# Fitting a nanobody to the loops of an ABC transporter-like protein

A protein surface made largely of loops poses a mixed chemical problem. Oily side chains lie beside charged ones, with exposed backbone in between, so a binder has to cover the oily parts without stranding a polar group away from water. Our target, an ABC transporter-like protein, offers just such a site: phenylalanines and leucines scattered among arginine, histidine and glutamate.

The target sequence: MTRLLEIRDLRASYNASEVLHGIDMNVEAGQVTALLGANGAGKTTTLRAICRFMARTSGKVTFRGQQIEDRSTEQIAVLGVGHVPDGRGTFLGLTTRENLYLGCHARKDRRAVEEDVERMYDYFPRLKERRAQQAGTLSGGEQQMLAIARALMARPALLLLDEPSFGLAPMMVRDIFAIMRRIRDEQQVAILLVEQNARIALELADTAYLLESGRIVKHGTSESMRGDDAVRRAYLGE

The starting nanobody: DVQLQESGGGLVQAGGSLRLSCAASGSVLNFLAMGWWRQAPGKEREFVARIIYGSDIKLADSVKGRFTISIDSAENTLALQMNRLKPEDTAVYYCFAVSLLQYWGQGTQVTVSS

In silico complex, binder last:
Amino acid sequence: MTRLLEIRDLRASYNASEVLHGIDMNVEAGQVTALLGANGAGKTTTLRAICRFMARTSGKVTFRGQQIEDRSTEQIAVLGVGHVPDGRGTFLGLTTRENLYLGCHARKDRRAVEEDVERMYDYFPRLKERRAQQAGTLSGGEQQMLAIARALMARPALLLLDEPSFGLAPMMVRDIFAIMRRIRDEQQVAILLVEQNARIALELADTAYLLESGRIVKHGTSESMRGDDAVRRAYLGE
Amino acid sequence: DVQLQESGGGLVQAGGSLRLSCAASGSVLNFLAMGWWRQAPGKEREFVARIIYGSDIKLADSVKGRFTISIDSAENTLALQMNRLKPEDTAVYYCFAVSLLQYWGQGTQVTVSS
Repeated sequence: MTRLLEIRDLRASYNASEVLHGIDMNVEAGQVTALLGANGAGKTTTLRAICRFMARTSGKVTFRGQQIEDRSTEQIAVLGVGHVPDGRGTFLGLTTRENLYLGCHARKDRRAVEEDVERMYDYFPRLKERRAQQAGTLSGGEQQMLAIARALMARPALLLLDEPSFGLAPMMVRDIFAIMRRIRDEQQVAILLVEQNARIALELADTAYLLESGRIVKHGTSESMRGDDAVRRAYLGE
Repeated sequence: DVQLQESGGGLVQAGGSLRLSCAASGSVLNFLAMGWWRQAPGKEREFVARIIYGSDIKLADSVKGRFTISIDSAENTLALQMNRLKPEDTAVYYCFAVSLLQYWGQGTQVTVSS
């Protein structure tokens, strides 16, 4: 397996309050990895720590063979890490089309950008229909789709998704996850998926990590995690 | 963290001019886009103007030819020059800025009397 992201002894704090207490995990190229856990376990903080965003961090983070723990958030994005944060992923003050183009602000390949925009519209036809519409008038599911599409405009090697299912109707969740599967398969994008909903996350993921109180307490293939009695009872409703 | 503060609002006679400013804490070098939205009493918030990458400007049709948007990168300020103001321009004007996140200011009142 090719390690795209390697995390060792990652600690993260807000002010003096430590949230991650030394976690280890990997993300393999072209694979979906889920990070599971209850609210407050440190899932969002893990994504922010990888991106050097809002949290103070220590430990070692290696991406595509390069240590990134001393890089800025912008430098990490240029290296090929896309981040779709919870609750603030879509630029509500801009149109759908403007959101997409901002995702590729660092790209110089203008013709390929237009092809990628059309590809995003193929994945997300509702965005094409609303391309001139202000993003703040889109539904929550459409805003989530737009945030994902915008992050993909940078052609990342790794896409970090923070609870993409939160607050969405079940049918919309299924649609978004089906599209993410297509994108992983067609574009060979690795995904690190943070989810509280273990069932939907394990259906998409190849491997999973369980985060509790800032520590990884279990990991394995999605099959082994679905078969684990503790995971089944605590996180799958069984 | 990023804070946006609008200024320059007030009361003006129809046909008059106002200049709104929006100051950002931190460097505007981090912003990919900035702009203005407004909300009139009892109405939905509406787009006024935005500037992307410091140079790509778009204005709402209702304000084209009357309003100008600009950025002063030396002072980290966004400006909206509003000329030939009409009573219909009466609203709270909100500044926004975009980087990794989107930020909004608190708003400044513009009132245009007939």

All structures and outcomes here are computed predictions, and none has been confirmed by experiment. Residues are numbered sequentially along each chain, without an antibody numbering scheme.

In the starting model, the binder's third recognition loop, CDR3, lies against the target's F53 and the stretch from F91 to L94. CDR1 reaches the target's H105, while CDR2 meets its L94, E98, L102 and H105. Each round modifies the best design so far and is judged against it.

## The target's F91 loop and F53 patch

Round 1 makes two replacements, L to F at position 32 and Q to E at position 102. Given both, the binder is predicted to bind far worse. Beforehand, its L32 in CDR1 rests against the target's H105, and its Q102 in CDR3 touches the target's F91 while hydrogen bonding to the backbone of L92 and G93. The variant cannot be placed reliably on the target, so there are no new contacts to read. One replacement adds bulk and the other adds charge, and this round cannot separate their effects. The starting design stays.

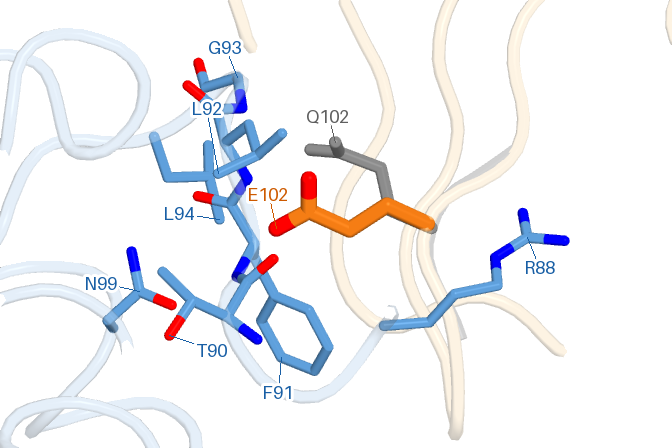
Q to E at position 102, with the variant laid onto the earlier pose, shows the old side chain in gray, the new one in orange and the target's residues, including F91, L92 and G93, in blue. The close-ups each come from a single predicted structure, whose polar contacts are dashed; the description keeps to bonds found in a majority of the models.

In round 2, L to F at position 101 is predicted to improve binding. The leucine at this CDR3 position meets only the target's F53, whereas phenylalanine also reaches P85 and R88. A broad, flat ring can lie against another aromatic ring, a proline or an arginine, which plausibly suits it to this patch. Elsewhere, the binder's A33 gains contact with the target's L94, and the binder's L100 with the target's T73. F101 is carried forward.

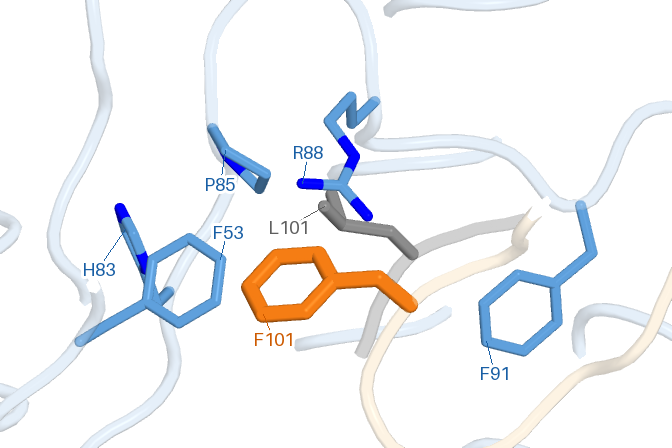
L to F at position 101, beside the target's F53, P85 and R88.

Round 3 tries F to M at position 101. The predicted effect, judged against the best design so far, is a reduction in binding. Methionine still meets the target's F53 and R88 but loses P85. Leucine and methionine are both hydrophobic and both trail phenylalanine, which suggests that the shape of the ring matters beyond simple oiliness. The binder keeps F101.

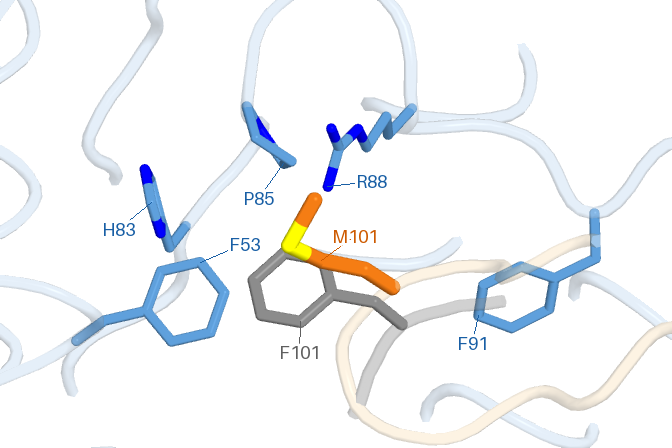
F to M at position 101, with the target's F53, P85 and R88.

## From the target's G93 out to H83 and H105

With round 4's replacements in place, F to H at position 96 and Y to Q at position 103, the binder is expected to fall far short of the best design so far. Both positions belong to CDR3. F96 covers the target's G93 and L94, while the binder's Y103 only grazes the target's R88. The variant has no dependable modelled position. Putting a polar histidine against a leucine is a plausible cost, but the loss of the tyrosine could also contribute. Neither replacement is kept.

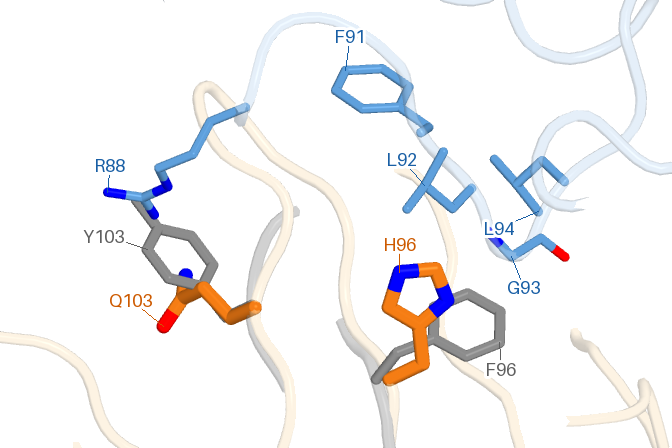
F to H at position 96 and Y to Q at position 103, overlaid on the earlier pose near the target's R88, G93 and L94.

Round 5 pairs L to K at position 32 with L to R at position 100, and together they seem to enhance the predicted affinity. In CDR1, the leucine had been lying against the target's L102 and H105, and the lysine merely brushes L102. In CDR3, the leucine had been touching the target's T73. Arginine keeps that contact, adds the target's F53 and forms a hydrogen bond to its H83.

Arginine has a hydrocarbon stem and a tip that donates hydrogen bonds, a sensible match for a place where a phenylalanine neighbours a histidine. That is a tempting explanation, but the replacements arrive together and neither can claim the gain alone. Both are carried forward.

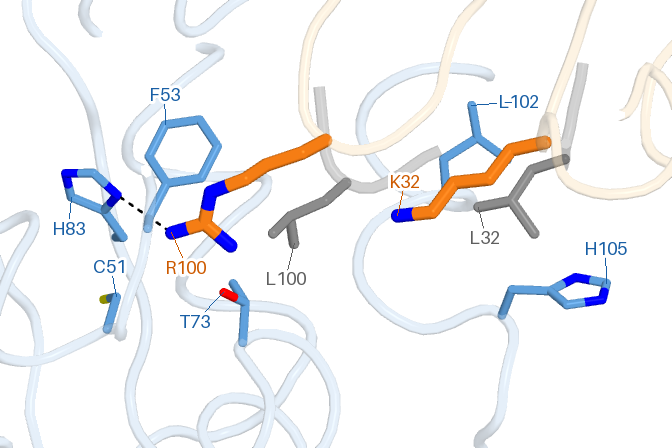
L to R at position 100 and L to K at position 32, with the target's F53, T73, H83, L102 and H105.

## Around the target's L94 and E98

If the binder is given F to L at position 96, as in round 6, it will likely bind far worse, according to the prediction. The ring that lay over the target's G93 and L94 is gone, and no convincing bound arrangement emerges. Glycine has no side chain, so it leaves a flat piece of backbone that an aromatic ring can approach closely. A smaller, branched leucine probably covers it poorly, despite being hydrophobic too. The binder keeps F96.

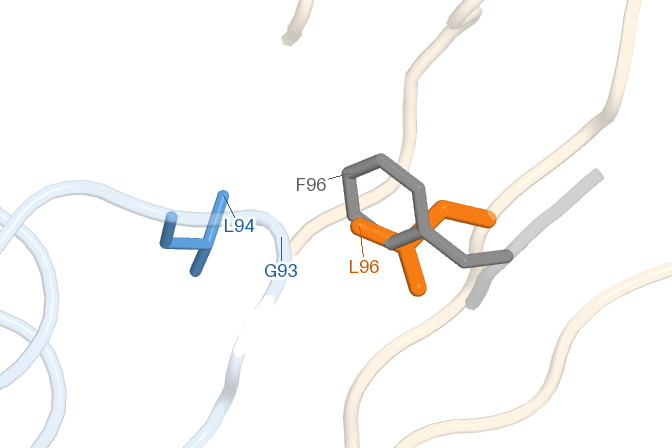
F to L at position 96, next to the target's G93 and L94.

In round 7, R to S at position 50 sharply weakens the computed binding. This CDR2 arginine leans on the target's L94 and forms a salt bridge, a pairing of opposite charges, with the target's E98. With serine, the binder's placement becomes uncertain. Serine is short and uncharged, so it presumably supplies neither interaction. R50 stays.

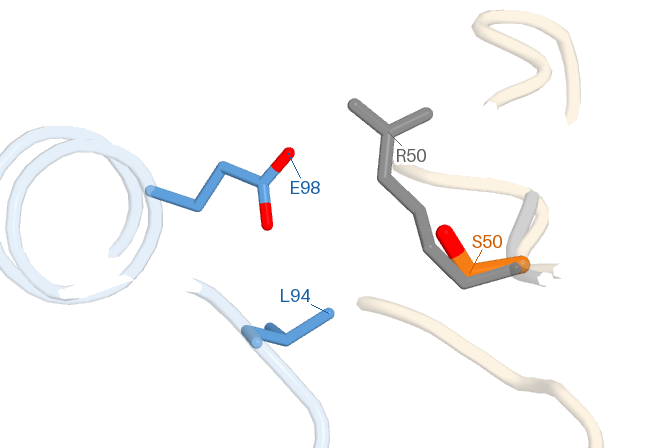
R to S at position 50, superimposed on the earlier pose beside the target's L94 and E98.

Round 8 combines A to H at position 33 with R to K at position 100, and the modelled effect is a large reduction in binding. Before the change, the binder's A33 in CDR1 sits against the target's L94, and the binder's R100 engages the target's F53, T73 and H83. The new complex is too uncertain to inspect. Histidine may crowd a space that fits alanine, and lysine, though still positive, may miss arginine's hydrogen bond. Either or both could be responsible, and both are dropped.

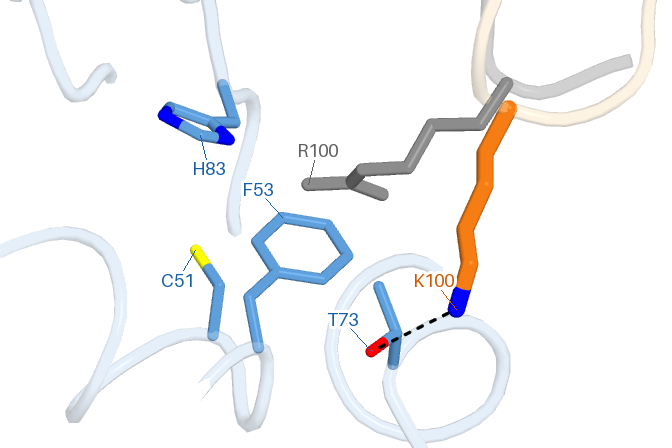
R to K at position 100, among the target's C51, F53, T73 and H83.

## CDR3 along the target's F91

With S to G at position 99, the binder in round 9 appears to roughly match the best design so far in predicted binding. Serine and glycine alike only skim the target's F91, so removing the hydroxyl probably sacrifices little. The binder's neighbouring V98 picks up a contact with the target's L94, without a clear overall benefit. S99 is retained.

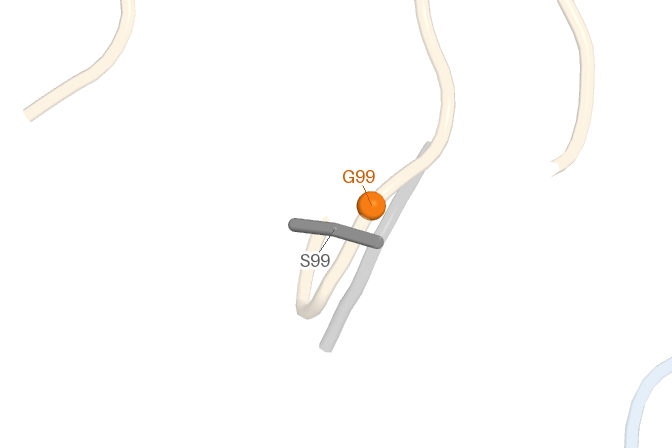
S to G at position 99, with no target residue close enough to be drawn.

Round 10's replacement, S to K at position 99, seems to leave the predicted affinity essentially intact. Lysine has the same glancing contact with the target's F91 as serine. A position that accepts both glycine and a long, charged side chain likely points toward solvent. With nothing gained, the serine stays.

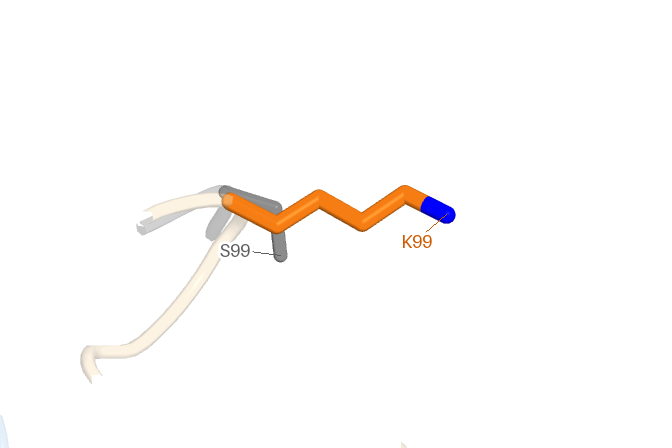
S to K at position 99, with no target residue within drawing range.

In round 11 the binder is given V to M at position 98, and it is expected to bind far worse. Valine nestles against the target's F91, while the methionine variant yields no trustworthy complex. The likely issue is shape, since valine is compact and branches close to the backbone, whereas methionine is long and flexible. Adjacent positions in one loop can evidently differ greatly in tolerance. V98 is kept.

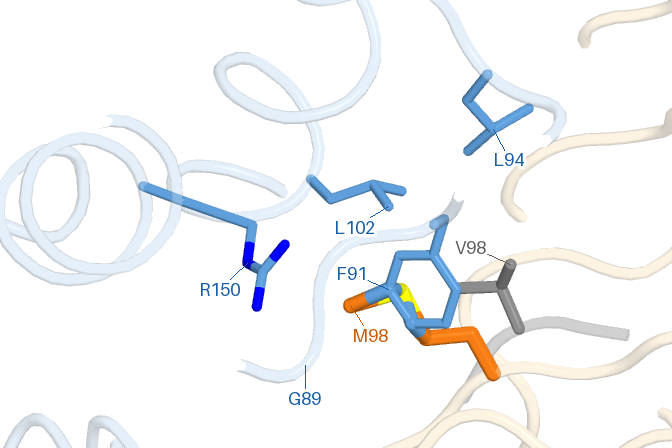
V to M at position 98, near the target's F91, L94 and L102.

Round 12 tries Q to E at position 102 on its own, and it improves the predicted binding. Like glutamine, glutamate lies against the target's F91 and L92 and hydrogen bonds to the backbone of L92 and G93, so the contacts do not explain the gain. One possibility is that a charged carboxylate accepts stronger hydrogen bonds from backbone NH groups than a neutral amide does.

This result casts suspicion on the phenylalanine at position 32 for the loss in round 1, although the binder has changed in the meantime. E102 is carried forward.

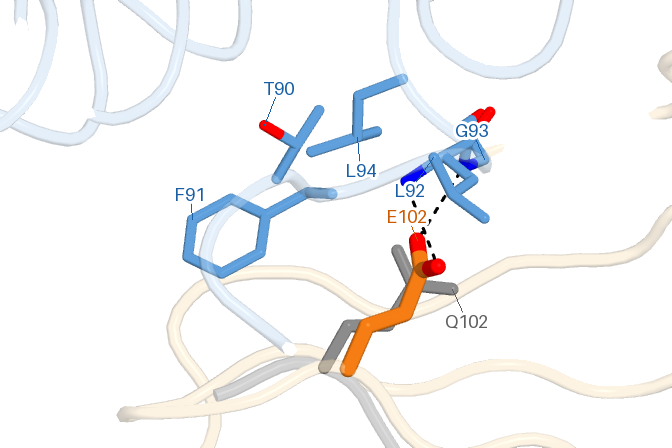
Q to E at position 102, alongside the target's F91, L92 and G93.

## CDR2 and the target's loop backbone

Round 13 brings Y to V at position 53, and its computed effect on binding is about neutral. This CDR2 tyrosine spreads across the target's Y101, L102 and H105, while valine scarcely reaches H105. The contacts do not explain why so much can be lost at so little cost, a reminder that touching the target is no guarantee of contributing. The binder keeps Y53.

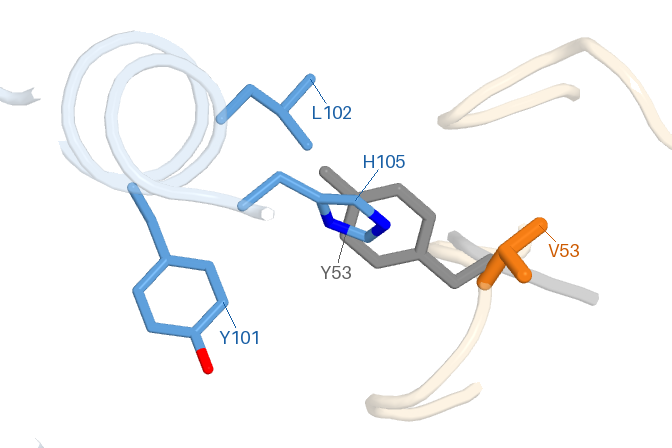
Y to V at position 53, facing the target's Y101, L102 and H105.

With S to K at position 99 and E to G at position 102, the binder in round 14 is predicted to underperform the best design so far by a wide margin. Position 99 remains at the fringe of the target's F91. At position 102, glycine loses the hydrogen bonds to the target's L92 and G93 and retains only a faint touch on F91. Since the lysine alone is neutral in round 10, the glycine is the probable cause. Both replacements are discarded.

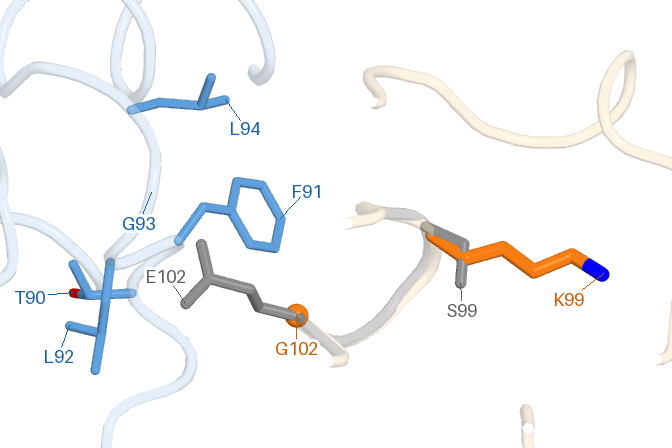
E to G at position 102 and S to K at position 99, with the target's T90 through L94.

In round 15, R to I at position 50 seems to diminish the predicted affinity severely. Arginine's contact with the target's L94 and salt bridge to E98 give way to a complex that cannot be modelled with confidence. Isoleucine could in principle sit against a leucine, but it cannot pair with a glutamate. That both serine and isoleucine fare badly suggests a need for arginine's charge, its reach or both. R50 stays.

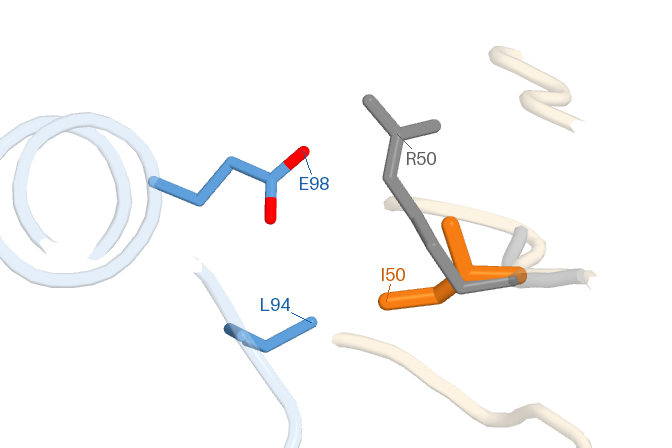
R to I at position 50, laid onto the earlier pose by the target's L94 and E98.

## The whole interface

The best design overall comes from round 12, and it is predicted to bind far better than the start. It carries L to K at position 32, L to R at position 100, L to F at position 101 and Q to E at position 102.

Its sequence: DVQLQESGGGLVQAGGSLRLSCAASGSVLNFKAMGWWRQAPGKEREFVARIIYGSDIKLADSVKGRFTISIDSAENTLALQMNRLKPEDTAVYYCFAVSRFEYWGQGTQVTVSS

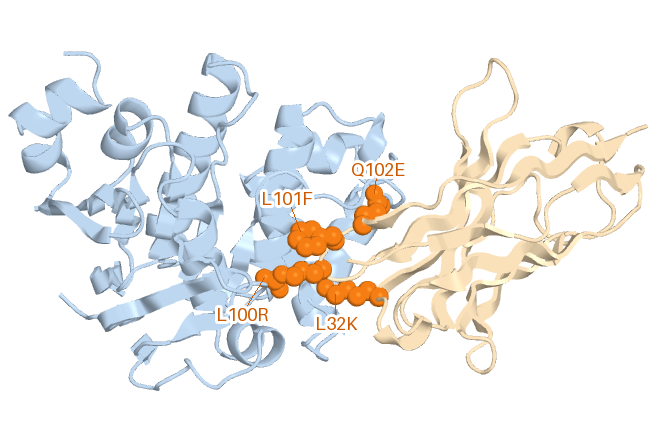
The whole final complex, with the target in pale blue, the binder in pale orange and the side chains that differ from the start as orange spheres.

The predictions favor a binder that closely fits the target's loop from F91 to L94. That means an aromatic ring at position 96 over the target's G93 and L94, a compact valine at 98 against F91, and a glutamate at 102 that hydrogen bonds to the loop's backbone. Alongside, they favor arginine at position 50 to pair with the target's E98, and phenylalanine at 101 to cover the target's F53 and P85. Arginine at 100, reaching the target's H83, and lysine at 32 are supported as a pair.

The binder has some freedom at position 99, which accepts glycine or lysine, and at 53, which accepts valine. The replacements to avoid are those that remove the salt bridge at 50, strip the side chain from 102, give up the ring at 96 or 101, or lengthen 98 to methionine. At those last three positions, the predictions ask for a particular shape, and hydrophobicity alone is not enough.